The target was the putative regulatory protein J5585_09630 from Bacillota.

Target sequence: MKFIGIGYGSMVSGDRIIAVCSPESAPVKRMVSDAKDSGRLIDVTCGKKTKAVIVTDSDHIILSALSAESLSEKLDAAEE

Starting antibody Fv, with its heavy chain (HC) and light chain (LC) each numbered sequentially: VH: EVKLVESGGDLVKPGGSLKLSCAASGFTSNNFITSWVRQTPDKRLEWVATIGVGGSSTYYPDSVKGRFTISRDNAKNTLYLQIDSLKSEDTAIYFCARTSVVNMKVYWGQGTSVTVSS VL: DIVMTQSPATLSVTPGDRVSLSCRASQTVGILLHWYQQKSHESPRLLIKFASESMSGIPSRFSGSGSGSDFTLSINSVEPEDVGVYYCQNLSLSNGTFGGGTKLEIK

Modelled complex:
Amino acid sequence: MKFIGIGYGSMVSGDRIIAVCSPESAPVKRMVSDAKDSGRLIDVTCGKKTKAVIVTDSDHIILSALSAESLSEKLDAAEE
Amino acid sequence: EVKLVESGGDLVKPGGSLKLSCAASGFTSNNFITSWVRQTPDKRLEWVATIGVGGSSTYYPDSVKGRFTISRDNAKNTLYLQIDSLKSEDTAIYFCARTSVVNMKVYWGQGTSVTVSS
Amino acid sequence: DIVMTQSPATLSVTPGDRVSLSCRASQTVGILLHWYQQKSHESPRLLIKFASESMSGIPSRFSGSGSGSDFTLSINSVEPEDVGVYYCQNLSLSNGTFGGGTKLEIK
């Protein structure tokens, strides 16, 4: 199982990622709010601006300070 | 130019087996959930296998679980579907598809035909 | 497995009509629902991701709504080129199932 760094020493399994979304999308904002209210939100931004929202198959939603582009590069590097 | 090409479809008898291949070319990223989706003669789409971005986790619907096995060979840039204990209801065109997790773009191959007949 | 149920099976309309296509999931899927259009002899085209977000290049007459287990694809003024079959799909690694489809045809 391959893990990728998502900033500030945090890791996520690449195999559990469904989508890496824009935090500005209306349905994504609703998903983040719902996850927060139900205790499924994982905030790894360390107080920095959220640049991406990671949707996982475990019903958890992760806020990342890394952009979708940066996360894409990390996913490509971890594929090996 | 990105391209997915399926092969290995054939006419087989019930109880038989096939190994389908999906060769990928032109892709510059590995940020894909990769799946096999079949279209039956009545034009229904049926998801039959998925492999996650990291390549370790595989998933199947109950209708094919235990009979179908998805795998991939990164060195050959090829996705496989082993289909065993074939039944007449497995007759379909089998597509491989890649879904980008960063923009949700879906790339489809042209399909390979599997016919299960006595 | 999550069962995706689409209705109606066939929808016959006149150009200009406003139509709605239904998709119901047997369990909640939140907003993890896609809508596809498949025209004759073509691969499916993703129209709407995450229940309501249109893909780039999709005509504005297409819109999606709903969350949880009940979802709707709306076409606010059907055009002749919209003929085809429309599928919903649960977006999940372990339950990426499709609905049975709704065939849209012109009277």

All structures here were computed rather than measured, so every effect on binding is a prediction.

The first candidate, HC S57L, was predicted to bind the target about as well as the starting design. In CDR-H2, serine had rested against the target's Asp15, and leucine reached Arg16 as well. The extra contact brought no clear benefit, so serine stayed.

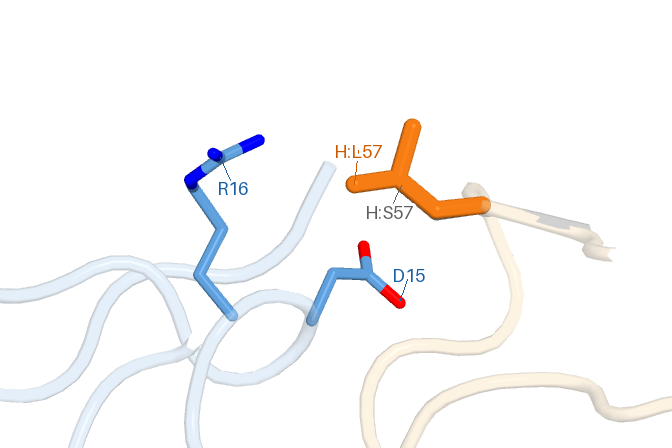
HC S57L, with the old side chain in gray, the new one in orange and target residues Asp15 and Arg16 in blue. The close-ups each come from a single predicted structure, whose polar contacts are dashed; some don't hold up in repeat predictions, and the text doesn't count them.

With HC S57A in the binder instead, predicted affinity held. Alanine still lay against the target's Asp15, suggesting that this contact did not need the serine hydroxyl. The starting design remained in place.

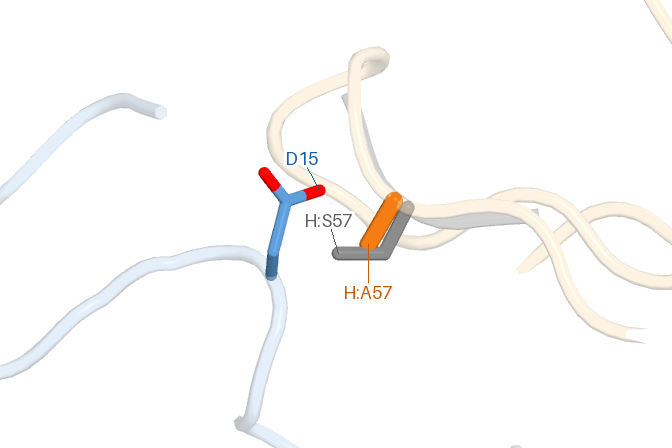
HC S57A beside target Asp15.

When HC S29G+V101A was introduced, predicted binding declined sharply. HC Ser29 had only grazed the target's Asp76, whereas HC Val101 in CDR-H3 had nestled against target Ile17 and Ile18 and shared a backbone hydrogen bond with Val20. The mutant could not be placed reliably on the target. Lost hydrophobic packing was a plausible cause, though glycine might also have loosened CDR-H1.

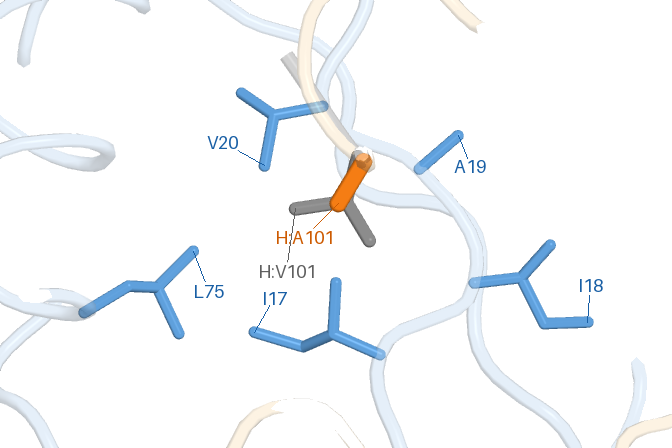
HC V101A with target Ile17, Ile18, Ala19, Val20 and Leu75.

The LC L32I mutant was expected to bind much as the starting design did. This CDR-L1 leucine had brushed the target's Ile18, Met31 and Val55, and isoleucine still brushed the last two. HC Met104 lost its contact with target Ala19 at little apparent cost. The substitution was not kept.

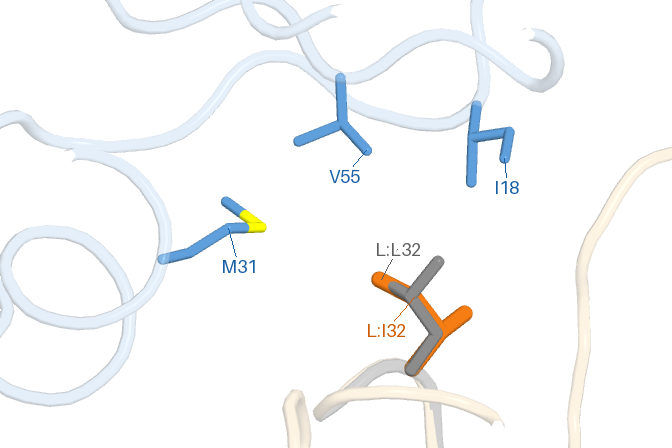
LC L32I near target Ile18, Met31 and Val55.

Putting HC N31H into the binder raised predicted affinity. The CDR-H1 asparagine had hydrogen-bonded to the target's Ser72 and leaned on Ser72 and Leu75. Histidine kept that packing, extended it to Asp76, and traded the Ser72 hydrogen bonds for bonds to Asp76. Its ring probably suited this helix by offering both a broad surface and a donor for the carboxylate. This became the best design so far.

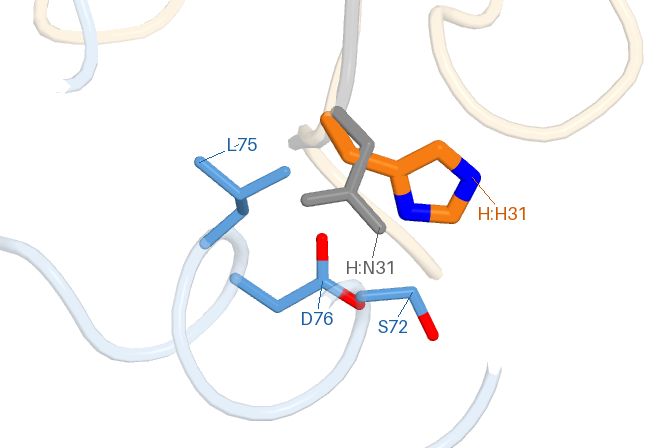
HC N31H with target Ser72, Leu75 and Asp76.

When HC V53G was introduced into that design, modelled binding declined. The CDR-H2 valine had made only glancing contact with the target's Gly14, Asp15 and Leu75, and glycine was similarly peripheral. Neighbouring residues gained hydrogen bonds, but HC Val101 lost its packing against target Ile17, as did HC Val102 against target Val20. The valine may have helped hold the loops in position.

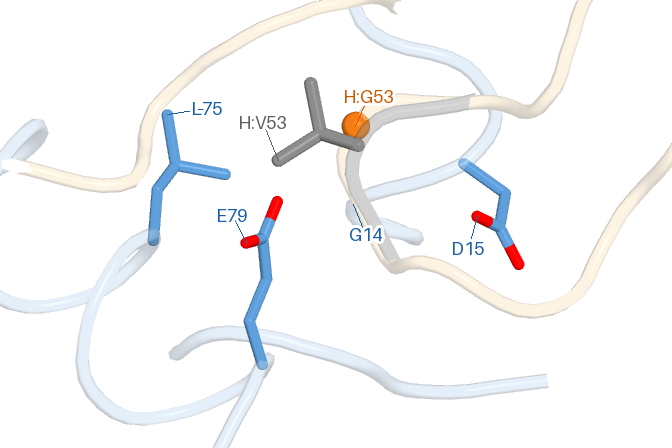
HC V53G near target Gly14, Asp15, Leu75 and Glu79.

The HC Y59L + LC S92Q mutant was predicted to bind about as well as the best design so far. Leucine gave up the tyrosine's faint contacts, while glutamine in CDR-L3 lost serine's hydrogen bond to the target's Asp57 and merely skimmed Asp59. LC Leu93 shifted from target Arg16 toward Ser58 and Asp59. Gains and losses seemed to cancel, and neither substitution was carried forward.

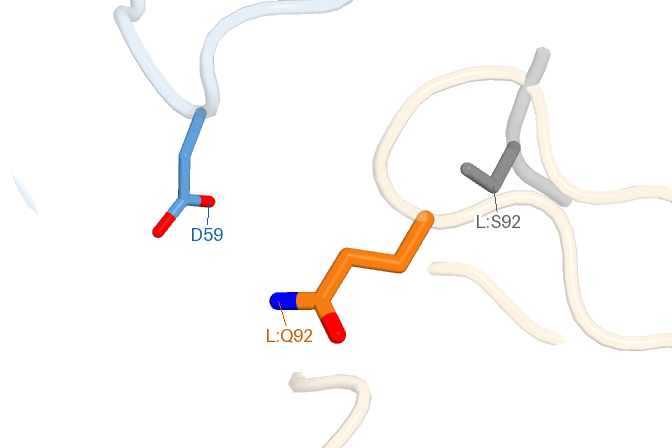
LC S92Q near target Asp59, with the old binder laid onto the new pose.

With HC S29K in the binder, predicted affinity rose. Serine had hardly reached the target's Asp76, but the longer lysine settled against it. A positive charge probably suited this acidic stretch of helix, although no salt bridge appeared. HC Val102 lost its contact with target Val20, yet Lys29 joined His31 in the HC of the best design so far.

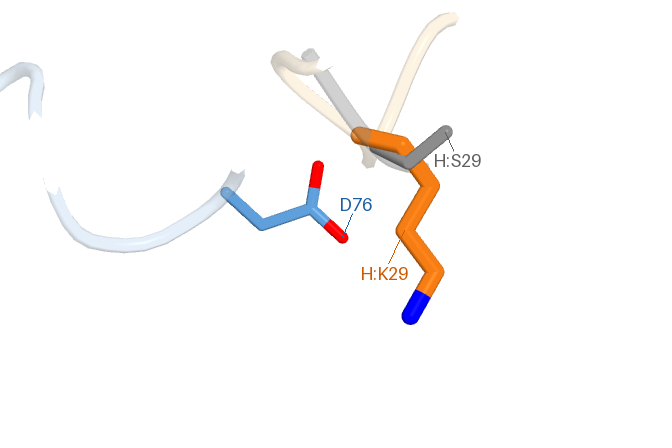
HC S29K beside target Asp76.

When HC V101F + LC L91W was introduced, computed binding fell steeply. Phenylalanine kept the backbone bond to the target's Val20 but left Ile18, spreading onto Ala19, Val20 and Leu75. Tryptophan retained leucine's packing against target Ile18 and added a hydrogen bond to its backbone. Meanwhile, HC Asn30 and His31 each lost a hydrogen bond to target Asp76. The added bulk may have disturbed CDR-H1's hold on the helix, though neither ring could be blamed alone.

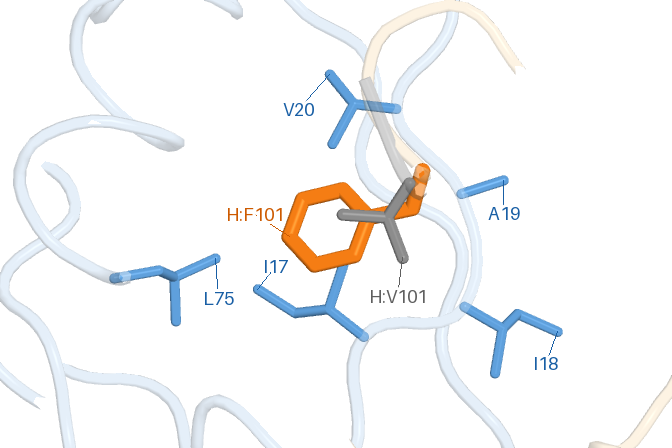
HC V101F with target Ile17, Ile18, Ala19, Val20 and Leu75.

The HC G55M + LC L32N mutant was expected to bind far less avidly than the best design so far. Methionine preserved glycine's backbone hydrogen bond to the target's Asp15, but neighbouring HC Ser56 lost its own. Asparagine swapped light contacts with target Met31 and Val55 for one with Ile18, and HC Met104 came away from target Ala19. Either a strained CDR-H2 turn or a polar group in greasy surroundings could have been responsible.

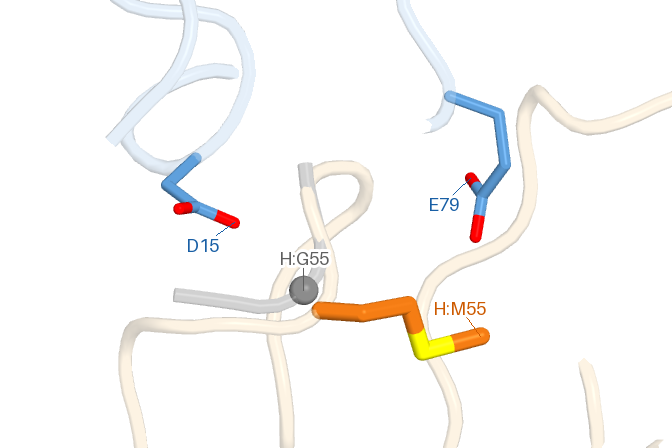
HC G55M with target Asp15 and Glu79.

Putting HC Y59T + LC G30W into the binder raised predicted affinity. Glycine in CDR-L1 had made no lasting contact, whereas tryptophan lay against the target's Ser38, Arg40 and Asp59. Threonine gave up a hydrogen bond that tyrosine had by then formed with the backbone of target Asp15. Nearby packing shifted too, with LC Leu32 meeting target Asp59 and LC Phe50 moving from target Pro27 to Met31. The broad indole surface offered a plausible explanation, but it was never tested alone. Both substitutions were carried forward.

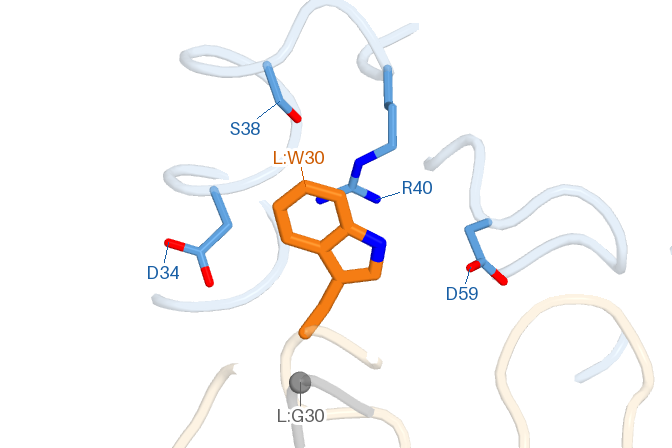
LC G30W with target Asp34, Ser38, Arg40 and Asp59.

When LC L93D was introduced into this new design, predicted binding dropped sharply. The CDR-L3 leucine had pressed against the target's Ser58 and Asp59, with its backbone hydrogen-bonded to Asp59. Aspartate only grazed target Ile18 and Asp57, and LC Leu32 and Ser92 also lost hold of target Asp59. Repulsion from this acidic loop was the likely cause.

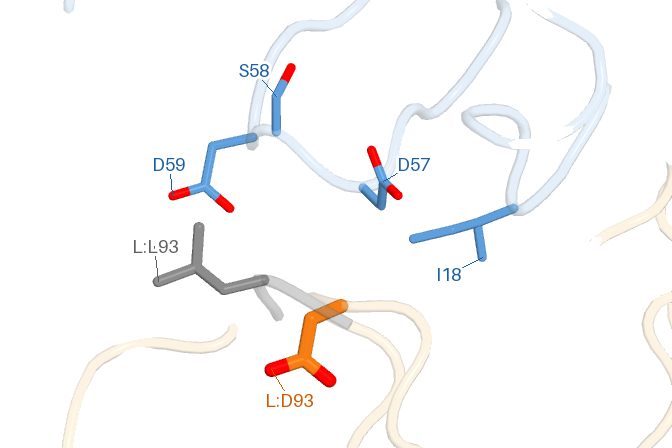
LC L93D near target Ile18, Asp57, Ser58 and Asp59.

The LC L93V mutant was predicted to bind much like the best design so far. Valine lost leucine's packing but kept the backbone hydrogen bond to the target's Asp59. This suggested that preserving the bond and avoiding negative charge mattered more here than side-chain length. Leucine stayed.

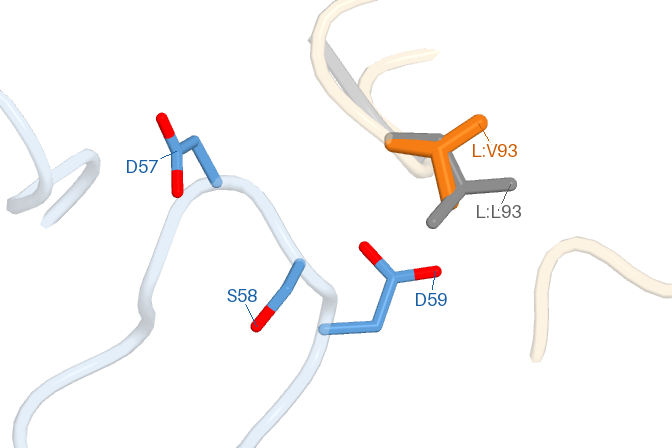
LC L93V near target Asp57, Ser58 and Asp59.

With LC L32R in the binder, predicted affinity fell. Arginine replaced leucine's packing against the target's Asp59 with a salt bridge. However, LC Ser92 lost its hydrogen bond to that same aspartate, LC Ile31 left target Pro27, and HC Val53 lost a backbone bond to target Asp15. Accommodating the long, charged side chain apparently cost more than the bridge returned.

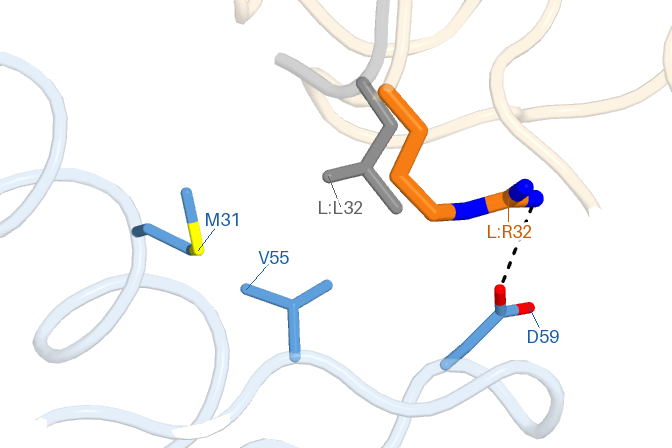
LC L32R with target Met31, Val55 and Asp59.

When HC S56D was introduced, modelled binding held steady. Aspartate lost serine's side-chain hydrogen bond to the target's Asp15 but kept the backbone one. It also retained a bond to the backbone of target Met1 and added packing there, which may have compensated. Serine was kept.

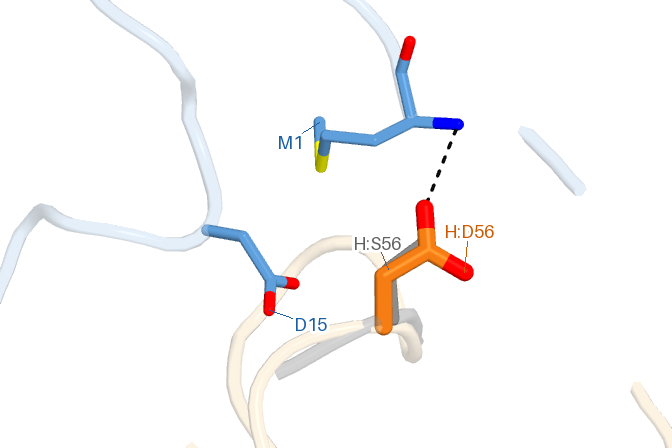
HC S56D with target Met1 and Asp15.

The LC S94K mutant was expected to bind about as avidly as the best design so far. Serine had skimmed the target's Ile18 and Asp57, while lysine packed against both and hydrogen-bonded to the backbone of Asp15. The contacts did not explain the lack of gain, and the substitution was left out.

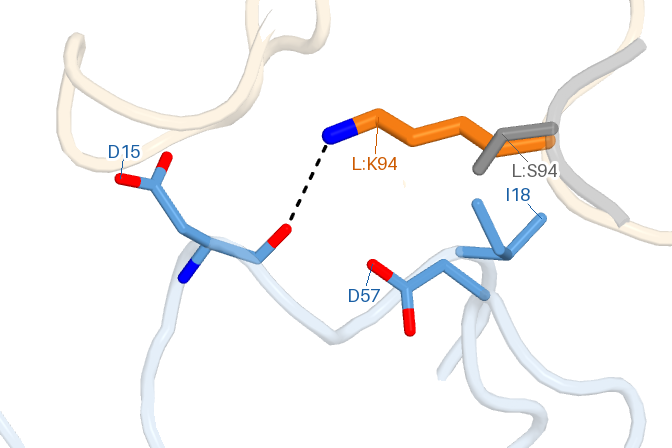
LC S94K with target Asp15, Ile18 and Asp57.

The best design overall carried HC S29K+N31H+Y59T and LC G30W. It was predicted to bind far better than the starting antibody, and its interface was modelled with confidence.

Final design: VH: EVKLVESGGDLVKPGGSLKLSCAASGFTKNHFITSWVRQTPDKRLEWVATIGVGGSSTTYPDSVKGRFTISRDNAKNTLYLQIDSLKSEDTAIYFCARTSVVNMKVYWGQGTSVTVSS VL: DIVMTQSPATLSVTPGDRVSLSCRASQTVWILLHWYQQKSHESPRLLIKFASESMSGIPSRFSGSGSGSDFTLSINSVEPEDVGVYYCQNLSLSNGTFGGGTKLEIK

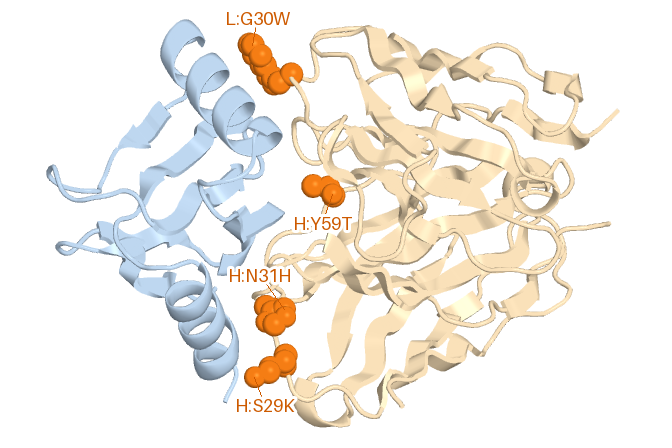
The final complex, with the target in pale blue, the binder in pale orange and the side chains that differ from the start as orange spheres.

The predictions favored a binder that kept its central contacts and built outward from them. At the centre, HC Ile33, Val101 and Met104 supplied hydrophobic side chains for the target's Ile17 to Val20 stretch, with HC Val101 adding a backbone hydrogen bond. CDR-H2, rich in glycine and serine, held target Asp15 largely through its backbone and tolerated the side chains tried at HC 56 and 57. The acidic helix bearing target Asp76 and Glu79 favored lysine at HC 29 and histidine at HC 31, alongside hydrogen bonds from HC Asn30 and Asn74 and a salt bridge from HC Arg72.

On the light chain, the favored design had tryptophan at LC 30, which arrived together with threonine at HC 59. Hydrophobic LC Ile31 and Phe50 covered the target's Cys21, Pro27 and Met31, while uncharged, aliphatic side chains at LC 32 and 93 suited the region around target Asp59.

The predictions argued against aspartate at LC 93, arginine at LC 32 and glycine at HC 53. Shrinking or enlarging HC Val101, or replacing HC Gly55, also looked risky, although that evidence came only from paired substitutions. New contacts alone did not ensure better predicted binding, particularly when existing hydrogen bonds to the target's aspartates were lost elsewhere.